# Substitutions in a nanobody against a Synechococcales methyltransferase domain-containing protein

The target is a methyltransferase domain-containing protein from Synechococcales.

Target sequence: MPEPELMDDPLQARAYAEADFSCGDEALIQRLQEYLISLCKIPSPGSMIVDLGCGPGNICERLQRLWPEVMVLGIDGAQAMLDHALQRQKAMAAELKRLTYRCSNLSSLVNQCVDLKCSAALVVSNSLLHHLHDPNLLWQVTKYLAAPGAFVFHRDLRRPLSTKHAIALQQKHMQEAPSILIRDYLASLHAAFTLEEVQSQLVHAGLDHLHVIEVEDRYLDVFGTI

Starting nanobody, numbered sequentially rather than by an antibody scheme: EVQLVESGGGLVQPGGSLRLSCAASRFTSDSFIMYWVRQAPGKGLEWVSEINANNGATKYPDSVKGRFTISRDNAKNTLYLQMNSLRPEDTAVYYCAAMSISLDSGSSKPKHYRGQGTLVTVSS

This is the structural model for those sequences.
């Protein structure tokens, strides 16, 4: 069964917002920085970063702290997630001065956020692709938001070889997690795409110049210059 | 260990052409994202071109698009940059670089390699 595209259940959103993902989030930011440095794409002061499917803002907050002079916009279709993001931002307002949030689905974004066309120097997502019933939507929205010469970075789980492999990954990485998050993790591994499937999506979207690599035992990264 | 050695730089007049080469040893080029960056005098590094390891697709910034062409020869483990219609602002040290495209599990960082560079001077 595919996963729901939105996490709008208040109890599920609260569990997700309260969970400690800091180790993985920090590793993601470090890897993104390495790509940006290597390809000379560190965002300039005053430019815009858009985080698609930002949830409670884990990545948005880290990006804003890393680059205080860059504008960071988190977009998520689930208001329950953004309520947590806004509460956390309010508690840390001095560190997050150029961080803002908008509630929008990817499917509605082109119509509802016309002001964002070609506005982003960096478009990111984490754990969004496997939630999409139509993955082409992510690639279309990425192209819509990206300024000329923008950099893109999308991290997601990659589908394990078997159910046994998925369970082994869950046991390794989700030790002591609440049962609702464990169940979501297994569903996410099942819904995830393979590298080959993502490469085919990029060909279809006219983005086959973007790089797709395996990262660690469970992730893939899509990145490069649009 | 991986080594990248650039060659082909030199002095050229505006409107001229140069072809840079990057000899790569101790890896297959299809295991790495390969690219060119440059550093103009007194400026930071600028991305110049890249080539996708899997399908050979290329990408360029607007400043060089249509004038520069990246290519590689897997049989020779050599990356090339053909630079046409050169301008004084293309004056820089040009570096060949590589970043691994297949990373093992765990917390390993991407492996990153850069040559020592070759100077291109575009002047009358």

All structures and binding outcomes described here are computed rather than measured.

## Round 1: K109I

K109I replaces a CDR3 lysine that rests against E34, on a target helix. Predicted affinity stays level, and the starting design remains the parent sequence. I109 touches target Q30 and E34, while binder H112 shifts its hydrogen bond from target S38 to E34. A positive charge at 109 appears dispensable.

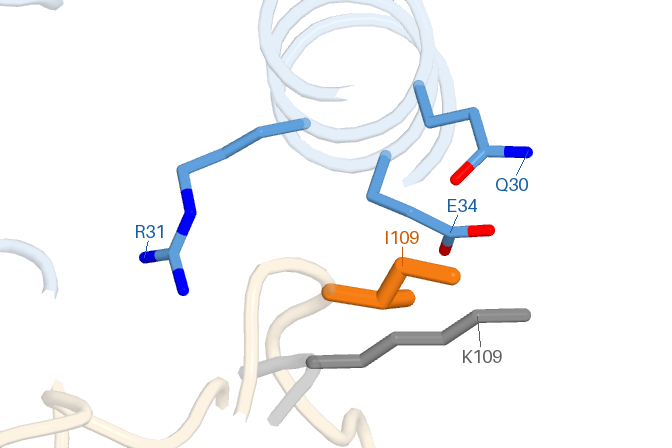
K109I beside target Q30, R31 and E34, with the old side chain in gray, the new one in orange and target residues in blue. Throughout, dashed lines are the polar contacts of just the one model drawn; only those that persist from model to model count as bonds in the text.

## Round 2: Y35L

The binder's Y35, in CDR1, lies against target S38 and L39 and hydrogen-bonds to the S38 backbone. The complex bearing Y35L is predicted to be looser than that of the parent sequence. Leucine retains only the L39 contact, and binder W47 loses its own contact with that target residue. Tyrosine's reach and hydroxyl group probably both matter.

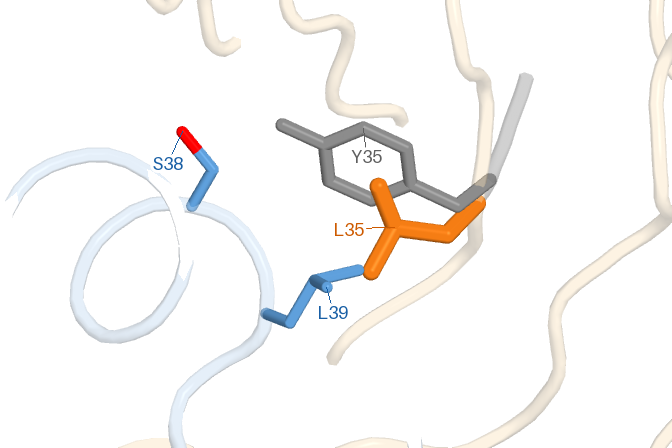
Y35L with target S38 and L39.

## Round 3: S105G

S105G removes the side chain of a CDR3 serine that touches target D217. For this variant, modelled binding persists essentially unchanged. Glycine makes no lasting contact with the target, which suggests that the serine contributes little.

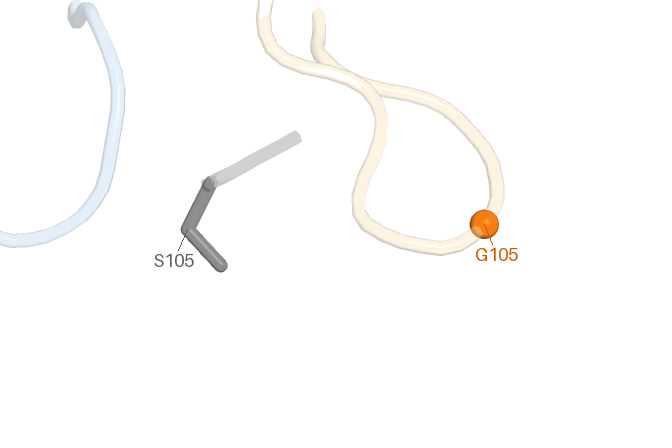
S105G, with the old binder superposed on the new pose and no target residue near enough to draw.

## Round 4: I101L

Binder I101, in CDR3, meets I213 on a target strand. The I101L substitution does essentially nothing to predicted binding. Leucine also reaches I213, and binder N52 gains a hydrogen bond to the target D208 backbone without evident benefit. This hydrophobic contact seems tolerant of different branching.

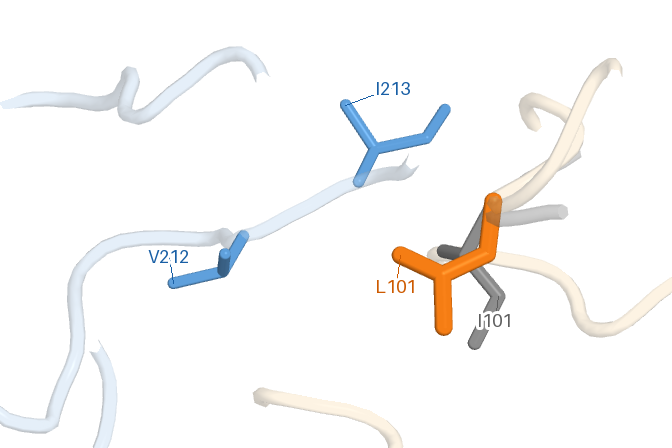
I101L with target V212 and I213.

## Round 5: I101V

I101V shortens the same isoleucine facing target I213. Computed affinity is again flat, so the parent sequence keeps I101. Valine preserves the contact, implying that several aliphatic side chains serve about equally well.

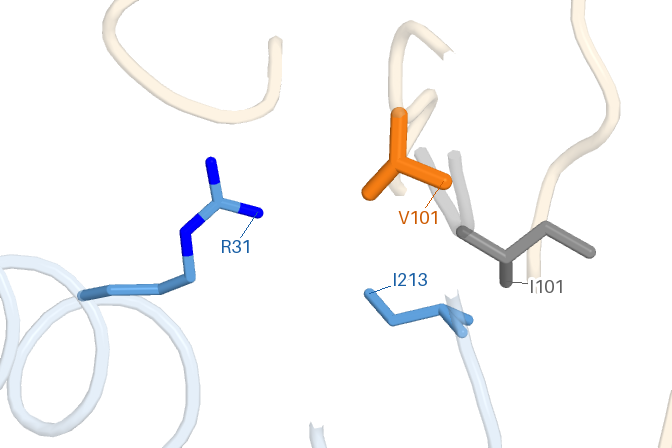
I101V with target R31 and I213, the old binder superposed on the new pose.

## Round 6: E50Y

E50Y puts an aromatic ring in place of a CDR2 glutamate that hydrogen-bonds to target H211. The resulting complex is expected to be far looser than with the parent sequence. The variant cannot be placed reliably on the target, so its contacts are unknown. Losing the carboxylate, crowding the interface, or both could be responsible.

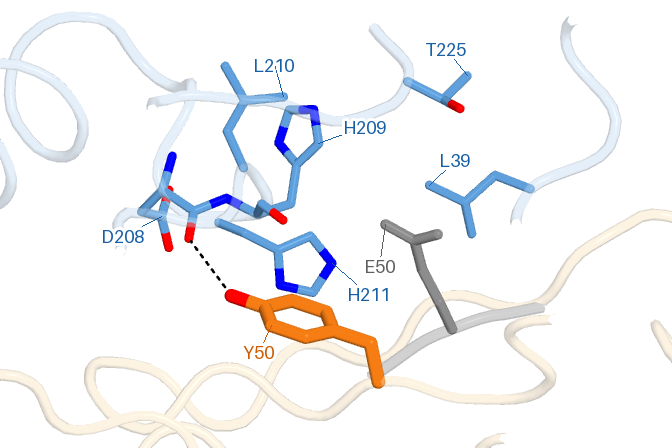
E50Y with target L39, D208, H209, L210, H211 and T225.

## Round 7: H112T

H112T exchanges a CDR3 histidine, hydrogen-bonded to target S38, for a smaller polar residue. Predicted binding improves, and the substitution enters the parent sequence. Threonine keeps the S38 bond. Elsewhere, binder K109 forms a salt bridge with target E34, binder P110 reaches target Y35, and binder N52 bonds to the target D208 backbone. The smaller side chain may let the loop settle against the helix, although no individual contact can be credited.

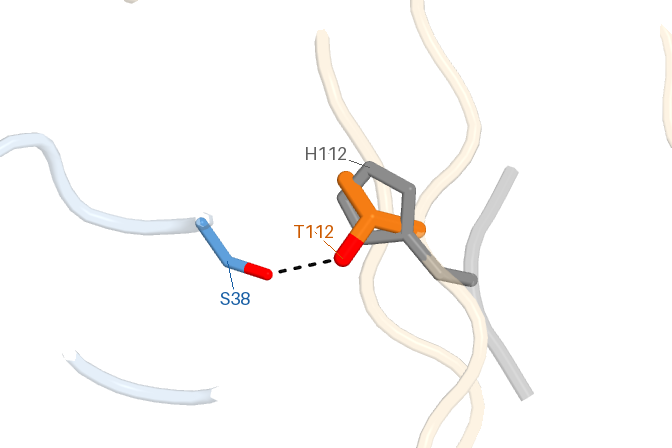
H112T with target S38.

## Round 8: N55Q

N55Q lengthens a CDR2 asparagine that hydrogen-bonds to the backbone of target D208. Its predicted effect, relative to the parent sequence, is to reduce binding, and N55 stays. Glutamine only grazes D208. Because the amide group is conserved, the likely problem is geometric, with the extra methylene carrying it out of bonding position.

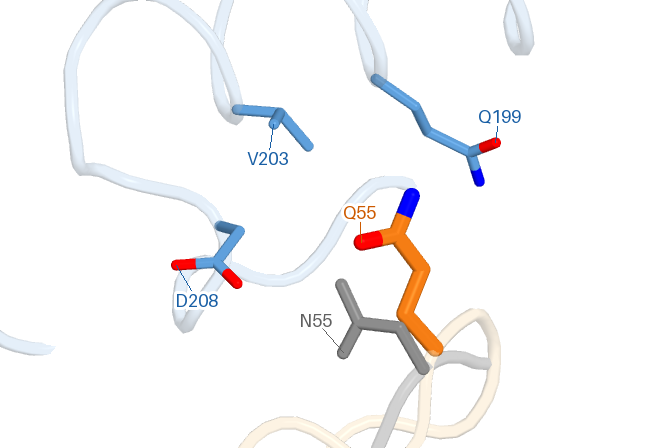
N55Q with target Q199, V203 and D208.

## Round 9: A57V

A57V enlarges a CDR2 alanine lying against the target loop at D208 and H209. Modelled affinity holds steady, and alanine is retained. Valine touches the same residues, while binder N52 loses its bond to target D208 and binder K109 its salt bridge. There appears to be room for added bulk but little reward.

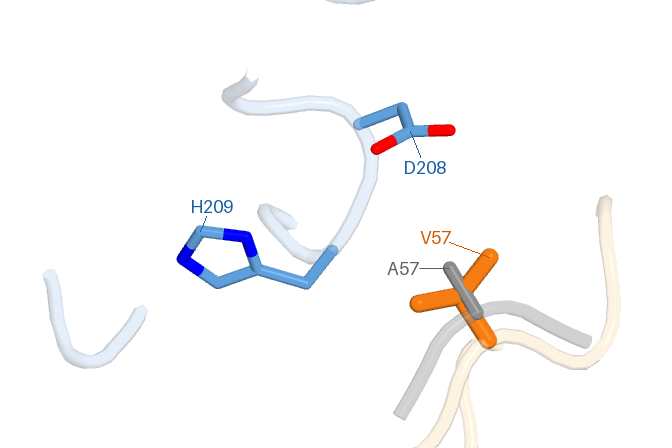
A57V with target D208 and H209.

## Round 10: S108N

S108N alters a CDR3 serine whose backbone hydrogen-bonds to target R31. The complex is predicted to be about as tight as with the parent sequence, which keeps S108. Asparagine makes the same bond, as is plausible for a main-chain interaction. The salt bridge from binder K109 again disappears without apparent cost.

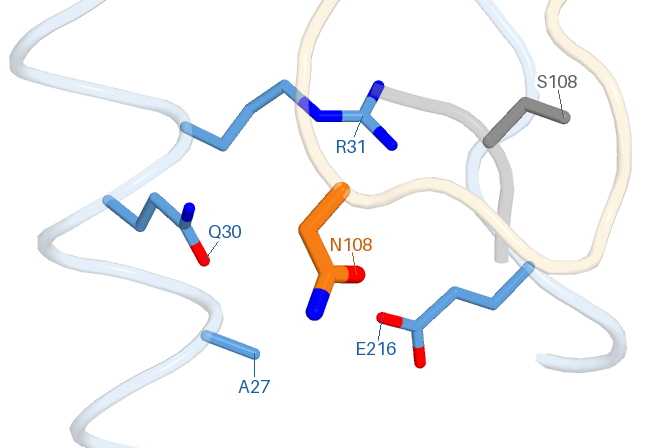
S108N with target A27, Q30, R31 and E216, the old binder superposed on the new pose.

## Round 11: P110L

Binder P110, in CDR3, sits against R31, E34 and Y35 of the target helix. With P110L, binding is expected to improve, and this variant becomes the parent sequence. Leucine contacts the same residues, while binder M99 moves from target Y35 to S38. The binder's K109 salt bridge and its N52 bond to target D208 are lost, so neither seems essential. Leucine may cover the helix more fully, or removing proline may relax the loop.

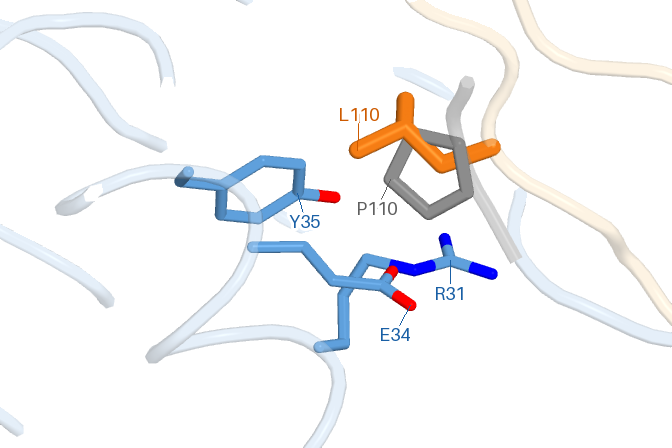
P110L with target R31, E34 and Y35.

## Round 12: S100D

S100D adds a negative charge at a CDR3 position that has no persistent contact with the target. The substitution improves computed binding and is carried forward. Aspartate likewise makes no lasting contact, so direct interactions do not explain the gain. Binder M99 trades target S38 for F223, binder W47 meets target C40, and binder N52 bonds to the target H209 backbone. An indirect effect on loop conformation is possible.

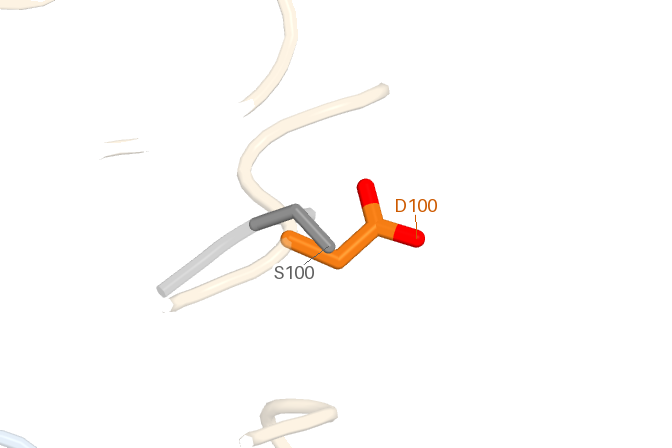
S100D, with no target residue close enough to be shown.

## Round 13: K59T

K59T shortens a CDR2 lysine that touches target H209 and hydrogen-bonds to the backbone of target I226. Predicted affinity shows no real shift, and the parent sequence stands. Threonine keeps the H209 contact but loses the bond, while binder E50 gains contact with target L39. The bond is presumably minor, or its loss is offset.

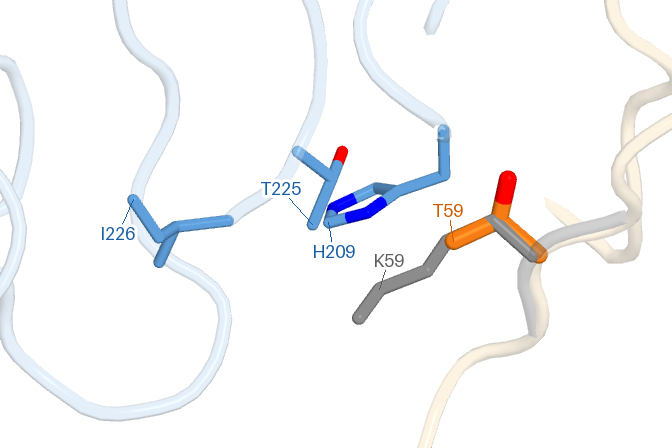
K59T with target H209, T225 and I226.

## Round 14: N55D

N55D converts the asparagine bonded to the target D208 backbone into an acid of similar size. The modelled complex is far looser than that of the parent sequence, and the substitution is dropped. D55 places its negative charge near that of D208, and new contacts from binder N52 to target H211 and binder M99 to target Y35 do not compensate. Repulsion probably compounds the loss of a hydrogen-bond donor.

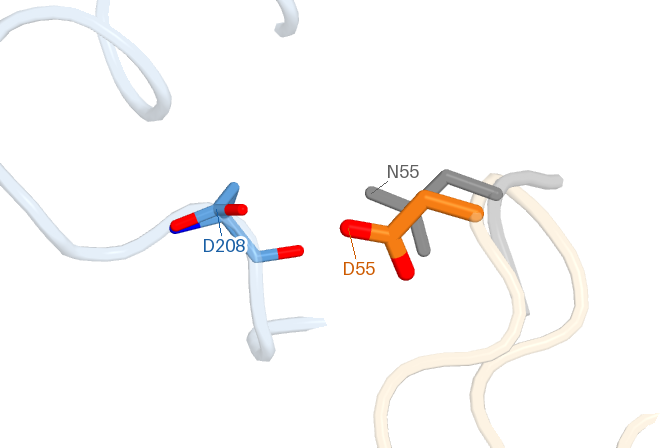
N55D with target D208.

## H112T+P110L+S100D

The highest-ranked design in the series carries H112T+P110L+S100D, all in CDR3. It is predicted to bind far better than the starting nanobody, and its interface is modelled with confidence.

Final sequence: EVQLVESGGGLVQPGGSLRLSCAASRFTSDSFIMYWVRQAPGKGLEWVSEINANNGATKYPDSVKGRFTISRDNAKNTLYLQMNSLRPEDTAVYYCAAMDISLDSGSSKLKTYRGQGTLVTVSS

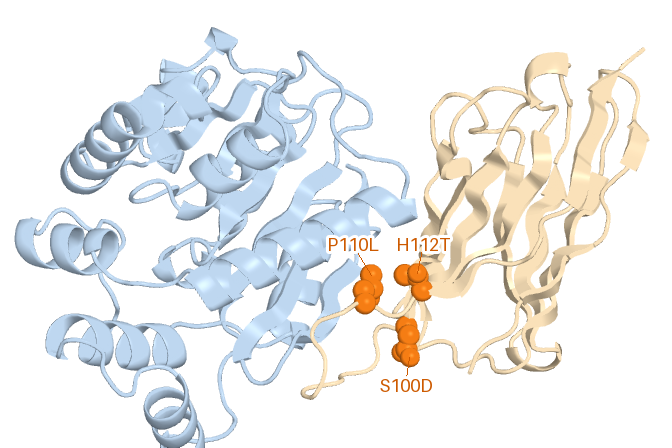
The whole final complex, with the target in pale blue, the binder in pale orange and the side chains of H112T+P110L+S100D as orange spheres.

The predictions favor a binder that engages both the target's R31 to L39 helix and its loop and strand from D208 onward. In the final model, binder L110 lies against target R31, E34 and Y35, and binder Y35, V37 and W47 together cover target S38 to K41. Binder I33, M99, I101 and L103 supply nonpolar contacts to the target strands, although of these only position 101 is varied.

In CDR2, the preferred residues are glutamate at 50, bonded to target H211, and asparagine at 55, bonded to the target D208 backbone. In CDR3, the predictions favor leucine over proline at 110, threonine over histidine at 112 and, for unclear reasons, aspartate at 100. Position 101 accepts each aliphatic residue tried, and binder positions 57, 59, 105, 108 and 109 tolerate their tested substitutions without gain. On the computed evidence, the changes to avoid are leucine in place of the binder's Y35, a longer amide at 55 and, above all, tyrosine at 50 or a negative charge at 55 beside target D208.